The target is a DUF2170 domain-containing protein from Gammaproteobacteria.

Target sequence: MNTQDLAIRFSELNGYQGYDFDCQLIPGDTDVLQIVVSDFEELPVYISTTETQILCISYLWSEDEVEQAKRAEMMELMLEINIPMPLSAFSKIGDKYVIFGALMADSSFEDIVHEVITLAENSVEAISAMTDFLK

Starting minibinder: NKEEEAAQEYRQTRRKITREYISNVRKKLRERRENGEDDAEVIRFIFRQRRVYRKEKSRALKRYEEELEKLQ

Co-folded model of the target and the binder:
Amino acid sequence: MNTQDLAIRFSELNGYQGYDFDCQLIPGDTDVLQIVVSDFEELPVYISTTETQILCISYLWSEDEVEQAKRAEMMELMLEINIPMPLSAFSKIGDKYVIFGALMADSSFEDIVHEVITLAENSVEAISAMTDFLK
Amino acid sequence: NKEEEAAQEYRQTRRKITREYISNVRKKLRERRENGEDDAEVIRFIFRQRRVYRKEKSRALKRYEEELEKLQ
């Protein structure tokens, strides 16, 4: 299922288990689907697909927002939380800290919706849990 | 409206379940590292906490669905 198919499926979704979705396809060399989940409007989820994977990513904060004296402690905690965190993991893209999830390219739409909701929720809870490490 | 209020309450309950799960696991991992517990017990603890997390979210969804039925 590619990003265009997902955009259609999410747009046809009339709510899901108490959540609403606002999605926008962002065209480019590789299309990206932006999804805003109800209650999490400040933390959009971005979906990209390859032949083998569906990647869901949310941007959390940038390197210049990190209290540098606490950076090592923050990163160690992120690594520790990656195991228990449901369906998500912390990572870094350049100077941006992210939370992401990866699914098989042939995952069901229902599994993708669950991943998106879970990722959005984890993003909010991650920021809440990590505020002590931020400026 | 009452349907939106039920949905908001459900979503807040889900967030609380996730927050408590992550907080409990963080606390236990820190305590066990300080006390030197073996890796297998840490892994079993995480799986037990995941089972609780899944069960609590399933219960919250069921209560939300039942509340919607009453409003109809």

All structures and outcomes here are computed predictions, and none rests on experiment.

Round 1 makes p.Arg11Tyr and p.Tyr53Leu in the starting binder, the first reference. If tested, the pair is expected to come out behind it. Arg11, on the binder's first helix, forms a salt bridge with target Asp39 and a hydrogen bond to the Gly18 backbone, while Tyr53, on its second helix, lies against target Pro86. The variant cannot be placed reliably, so its contacts offer no explanation.

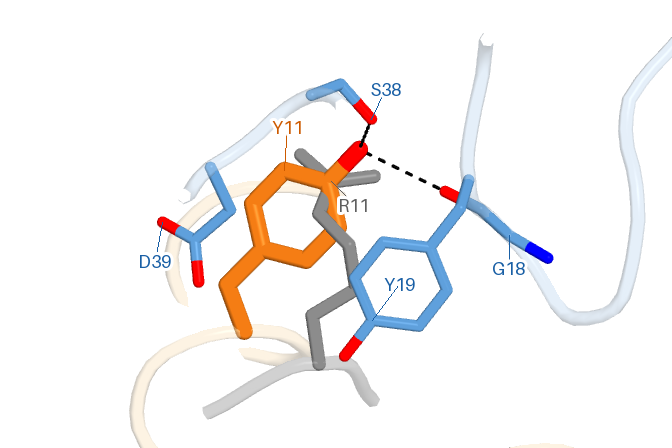
The p.Arg11Tyr change, with the old side chain gray, the new one orange, and target Gly18, Tyr19 and Asp39 blue. In every panel, a dashed line is a polar contact in that particular model; the text counts only contacts that most of the models share.

Round 2 combines p.Arg11Lys and p.Leu29Phe. Carrying both, the binder is predicted to attach more firmly, and it becomes the reference. Lysine preserves the positive charge and the bonds to target Gly18 and Asp39. Farther along the first helix, Leu29 has no lasting contact, whereas phenylalanine reaches target Glu80 and Ile83. The added packing may help, though neither change is tried alone.

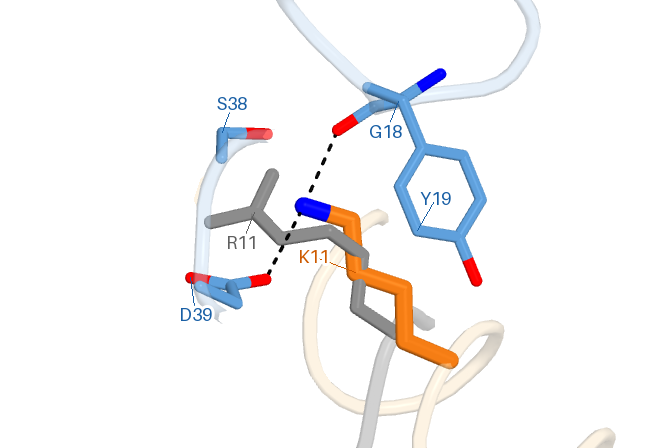
The p.Arg11Lys change beside target Gly18, Tyr19 and Asp39.

Round 3 sets p.Phe29Leu and p.Lys55Glu against the reference: the variant is predicted to bind more weakly. Leucine only grazes target Glu80 and gives up Ile83. Binder position 55 makes no stable contact in either form, but reversing its charge could disfavor binding to this acidic site, so either change may contribute.

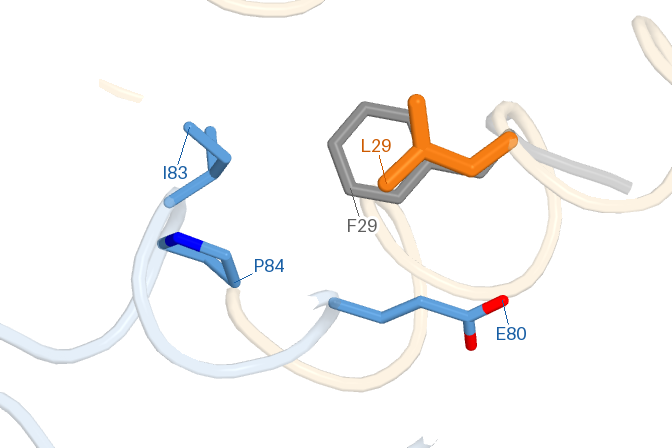
The p.Phe29Leu change near target Glu80, Ile83 and Pro84.

Round 4 introduces p.Gln8Lys and p.Tyr21Met. In a test, this variant is expected to trail the reference. Binder position 8 loses its hydrogen bond to target Asp39. Methionine rests against target Pro84 and Met85 but has no hydroxyl to replace the tyrosine's bond to the Pro84 backbone. The binder also shifts, perhaps because these directional bonds help set its position.

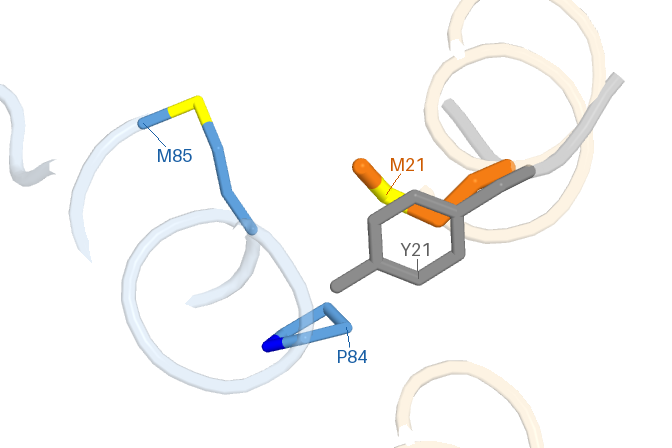
The p.Tyr21Met change at target Pro84 and Met85, with the old binder superimposed on the new pose.

Round 5 pairs p.Ala7Asp with p.Arg14Thr. With these, the binder is predicted to attach far less firmly, and no dependable pose emerges. Threonine is uncharged and probably too short to replace binder Arg14, which hydrogen-bonds to target Tyr19 and pairs with Glu121. Aspartate also puts a negative charge where alanine brushes target Gly18, in a loop that already carries Asp20.

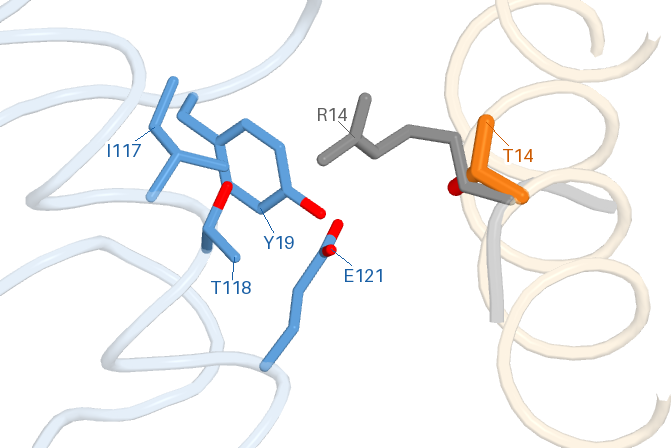
The p.Arg14Thr change among target Tyr19, Ile117, Thr118 and Glu121.

Round 6 compares p.Ala7Gly and p.Arg15Gln with the reference: predicted binding is weaker. Glutamine trades a salt bridge to target Glu125 for faint contact with that residue and Phe40. Glycine loses the light touch on target Gly18 and generally supports a helix less well than alanine. Both lost attraction and a looser helix are plausible costs.

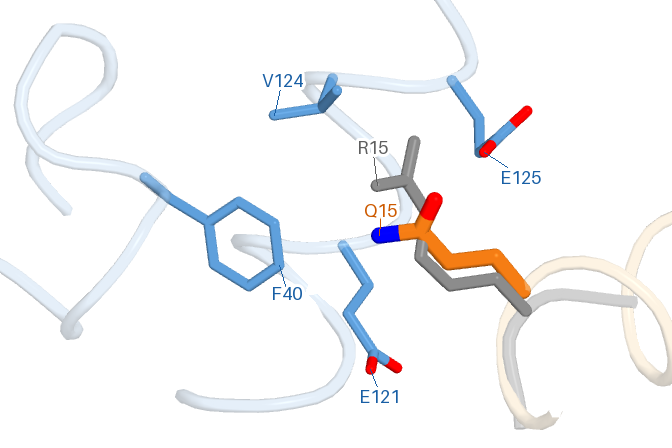
The p.Arg15Gln change near target Phe40, Glu121 and Glu125.

Round 7 makes p.Tyr21Leu and p.Tyr64His. If tested, the variant is expected to fall far behind the reference. Leucine cannot supply the tyrosine's hydrogen bond to the backbone of target Pro84, and histidine offers a smaller ring where binder Tyr64 meets target Gln17. Without a trustworthy pose, these remain only possible causes.

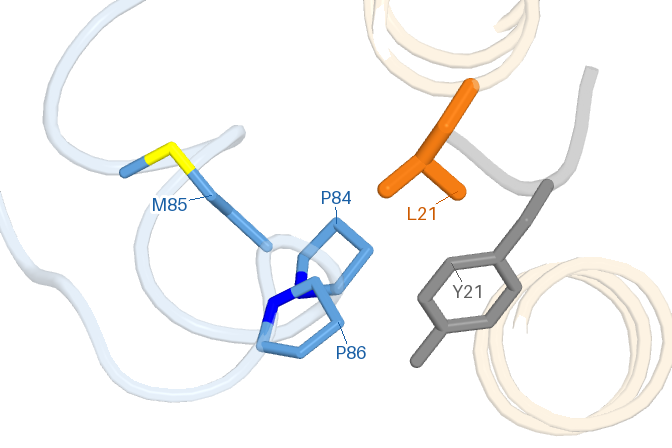
The p.Tyr21Leu change beside target Pro84, Met85 and Pro86.

Round 8 brings p.Ala7Ser and p.Tyr21Val. So changed, the binder is predicted to hold much less firmly, and its placement is uncertain. Serine adds polarity near target Gly18, while valine removes both the ring and the hydroxyl that engage target Pro84. Every replacement of binder Tyr21 so far accompanies a setback, suggesting that it matters, although each comes with a second change.

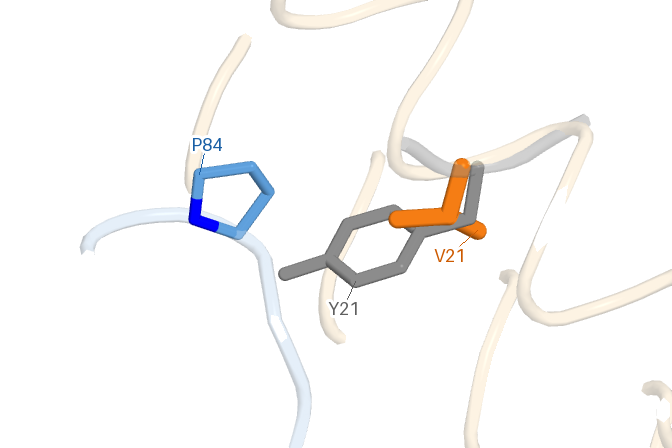
The p.Tyr21Val change at target Pro84, with the variant superimposed on the earlier pose.

Round 9 weighs p.Lys11Arg, p.Glu20Thr and p.Ile22Trp against the reference: the variant is predicted to bind more tightly, and all three are carried forward. Binder Ile22 touches only target Pro84. Tryptophan spreads across target Ile81, Met85, Phe90, Glu125, Ala126 and Ala129 and hydrogen-bonds to Asn122. A broad ring with one donor suits such a largely nonpolar patch with a polar partner, making it the likeliest contributor, though it is not isolated. Binder Arg11 keeps the lysine's bonds and adds packing against target Asp39, while position 20 stays out of contact.

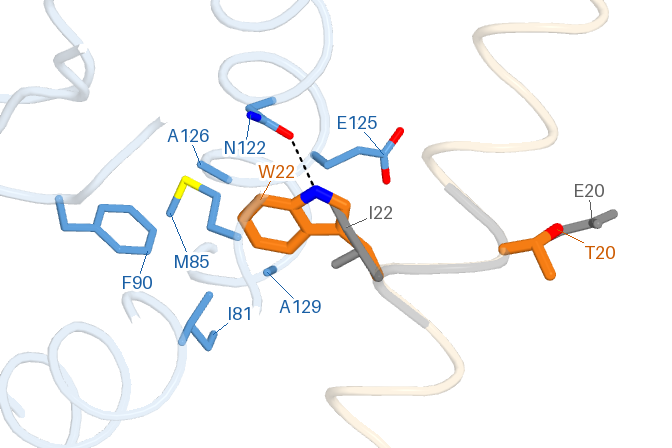
The p.Ile22Trp and p.Glu20Thr changes with target Ile81, Met85, Phe90 and Asn122, the old binder superimposed on the new pose.

Round 10 tries p.Tyr10Phe and p.Lys57Arg. Put to the test, the pair is expected to finish behind the new reference. Binder position 10 still meets target Gln17, and position 57 still pairs with target Glu121, so the direct contacts do not explain the result. Nearby, binder Arg14 moves its hydrogen bond from target Tyr19 to Gln17, which may signal an indirect cost.

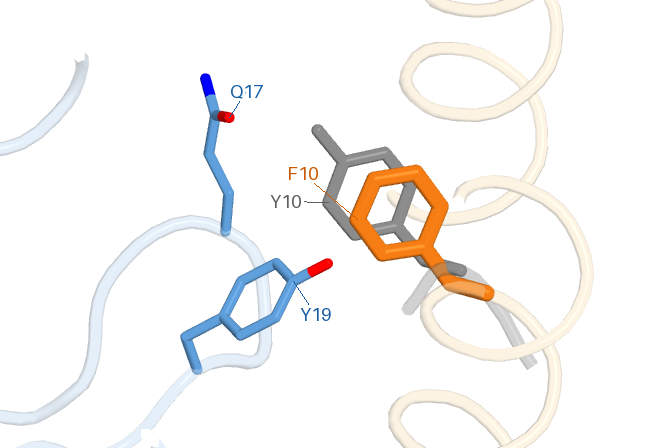
The p.Tyr10Phe change beside target Gln17 and Tyr19.

Round 11 joins p.Arg19Ile, p.Arg26Lys and p.Phe29Gln. Carrying these, the binder is predicted to attach far less firmly. Isoleucine still touches target Glu125 but cannot keep the salt bridge, and glutamine only skims target Glu80 and Pro84, where the phenyl ring sits in the reference. Lysine preserves the contacts with target Ala129, which makes the other two changes the likelier causes.

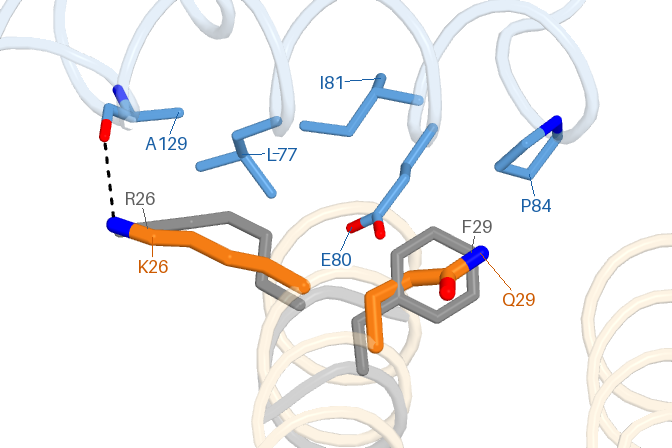
The p.Phe29Gln and p.Arg26Lys changes near target Glu80, Ile81, Pro84 and Ala129.

Round 12 matches p.Arg26Gln and p.Arg32Gln against the reference: predicted binding is about the same, and the reference stays. Binder position 26 gives up its hydrogen bond to the backbone of target Ala129, leaving light contact there and at Ile81. Binder position 32 has no regular partner before or after. The bond from Arg26 therefore appears dispensable.

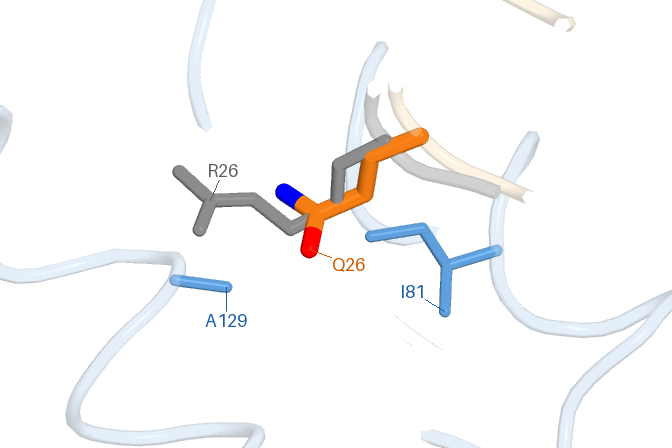
The p.Arg26Gln change beside target Ile81 and Ala129.

Round 13 makes p.Arg11Gly and p.Phe29Gln. If tested, this design is expected to land far behind the reference. Glycine strips away the arginine's hold on target Gly18, Tyr19 and Asp39, leaving a trace of contact with the last. Glutamine here keeps the packing against target Glu80 and Pro84 and adds a hydrogen bond to the Glu80 backbone. The contacts point toward binder position 11, although Gln29 now features in two large setbacks.

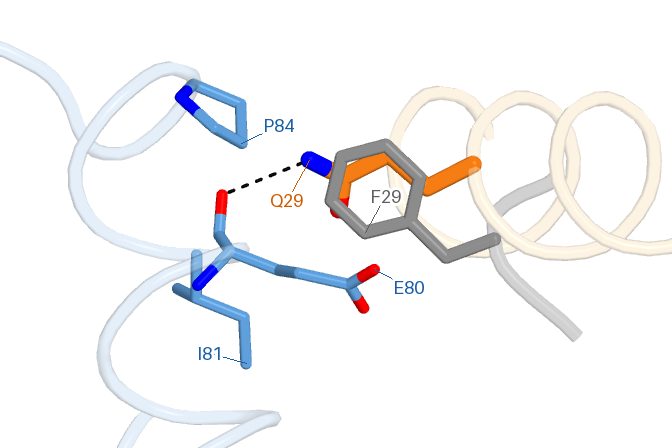
The p.Phe29Gln change at target Glu80, Ile81 and Pro84.

Round 14 combines p.Ala7Gln and p.Arg11Tyr. With both, the binder is predicted to attach about as firmly, and neither is kept. Glutamine only brushes target Gly18 and Asp20. Tyrosine loses the salt bridge to target Asp39 but retains the Gly18 backbone bond, lies against Tyr19 and Asp39, and hydrogen-bonds to Ser38. Binder Arg15 now pairs with target Asp39, possibly compensating. The setback in round 1 may thus reflect p.Tyr53Leu or the different surrounding sequence.

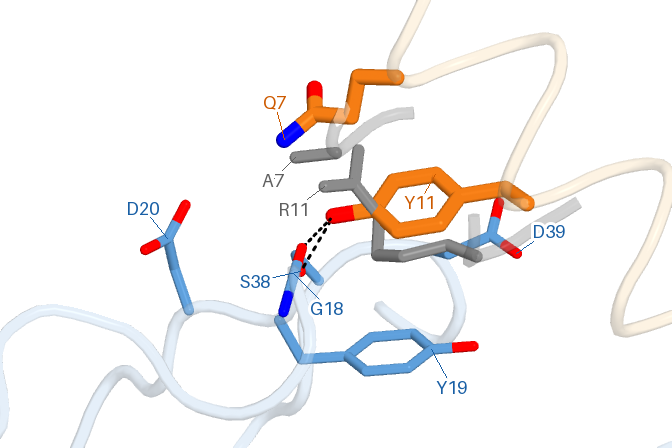
The p.Arg11Tyr and p.Ala7Gln changes among target Gly18, Tyr19, Asp20, Ser38 and Asp39.

Round 15 sets p.Arg14Leu and p.Ile46Val against the reference: predicted binding is far weaker. Leucine stays against target Tyr19 but forfeits the hydrogen bond to it and the salt bridge to Glu121. Valine, on the binder's second helix, still reaches target Pro84. The lost polar bonds seem the better explanation, in keeping with round 5.

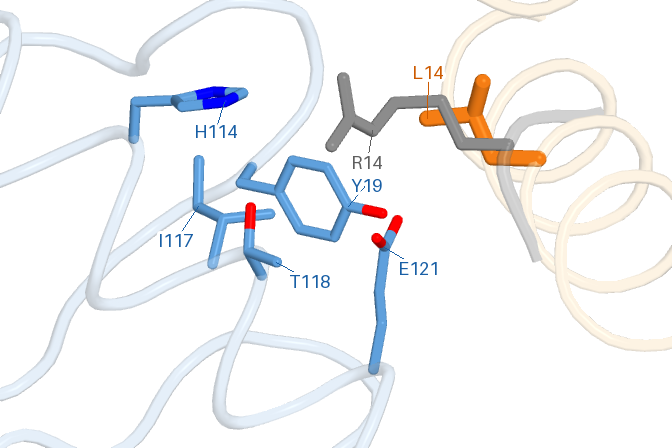
The p.Arg14Leu change near target Tyr19, Ile117 and Glu121.

Round 16 applies p.Trp22Ile and p.Phe29Leu. In a test, the variant is expected to trail the reference by a wide margin. Isoleucine vacates the patch that tryptophan covers, losing the bond to target Asn122 and scarcely reaching Glu125. Leucine keeps target Glu80 but loses Pro84. The much greater loss of contact at binder position 22 supports the reading of round 9.

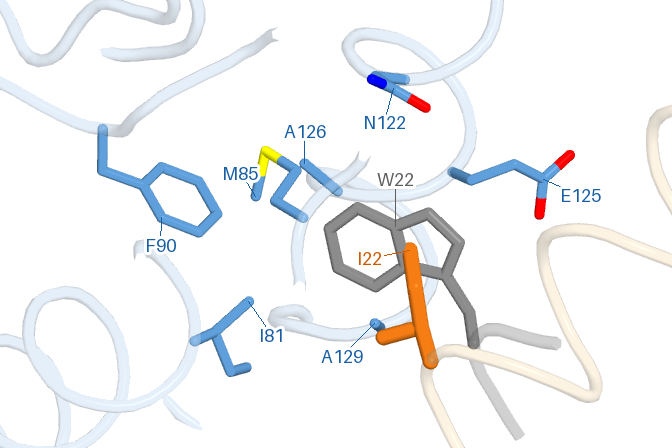
The p.Trp22Ile change among target Ile81, Met85, Phe90, Asn122 and Glu125.

Round 17 pairs p.Arg14Lys with p.Arg33Ser. Bearing these, the binder is predicted to attach much less firmly. Lysine keeps the salt bridge to target Glu121 but loses the hydrogen bond to Tyr19, perhaps because a single amine serves two partners less easily than arginine's forked tip. Serine removes a salt bridge to target Glu80. The two costs cannot be separated.

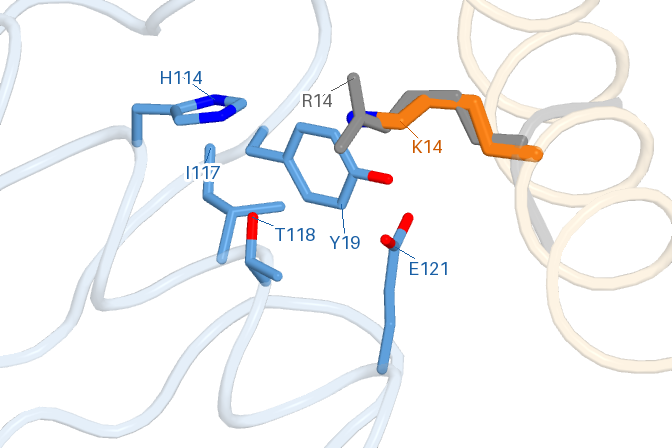
The p.Arg14Lys change beside target Tyr19, Thr118 and Glu121.

Round 18 compares p.Arg26Val and p.Phe29Leu with the reference: the variant is predicted to bind more tightly, and both changes are kept. Valine exchanges the contacts with target Ala129 for packing against Ile81. Leucine also meets target Ile81, keeping Glu80 and leaving Pro84. Binder Arg30 gains a salt bridge to target Asp132, and binder Arg33 reaches target Glu76. Since Leu29 also appears in the setbacks of rounds 3 and 16, its value may depend on having both Trp22 and Val26 alongside it in a nonpolar cluster.

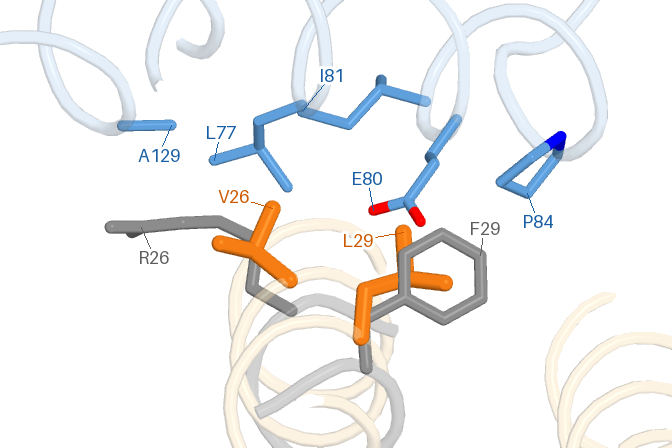
The p.Phe29Leu and p.Arg26Val changes near target Glu80, Ile81, Pro84 and Ala129.

This variant is the best design overall, with a confidently modelled interface and predicted binding far better than at the start. Its net changes are p.Glu20Thr, p.Ile22Trp and p.Arg26Val, since positions 11 and 29 return to their original residues.

Final sequence: NKEEEAAQEYRQTRRKITRTYWSNVVKKLRERRENGEDDAEVIRFIFRQRRVYRKEKSRALKRYEEELEKLQ

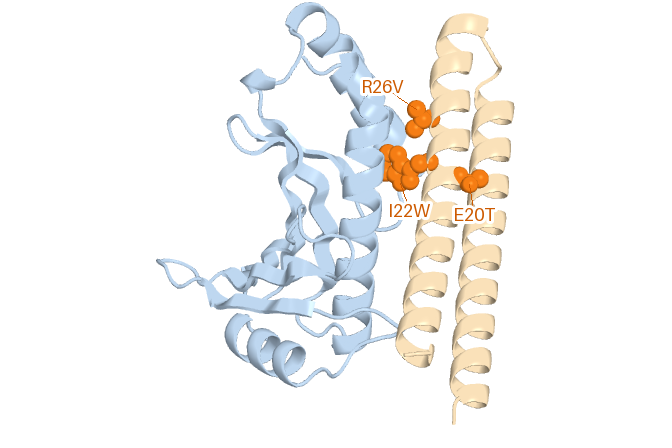
The whole final complex, with the target pale blue, the binder pale orange and the side chains that differ from the start as orange spheres.

The predictions favor a binder whose first helix presents a nonpolar center flanked by positive charges. At the center, they prefer tryptophan at position 22 for the patch around target Ile81, Met85, Phe90 and Asn122, and tyrosine at 21 for the backbone of target Pro84. Binder Val26 and Leu29 together suit target Ile81, while phenylalanine at 29 serves in designs with Arg26. From the second helix, Ile46, Arg50 and Tyr53 cover target Pro84 and Pro86.

On the flanks, the predictions favor arginine at 14 to link target Tyr19 and Glu121. Position 11 appears to need a long hydrogen-bond donor that reaches target Gly18, with arginine, lysine and, in one setting, tyrosine all serving. Binder Arg19, Arg30, Arg33 and Lys57 answer target Glu125, Asp132, Glu80 and Glu121, respectively. The disfavored designs shrink Trp22, replace Tyr21 or Arg14, put glycine at 11 or glutamine at 29, or remove the charge at 15, 19 or 33. Because every round alters several residues, each of these preferences remains an inference.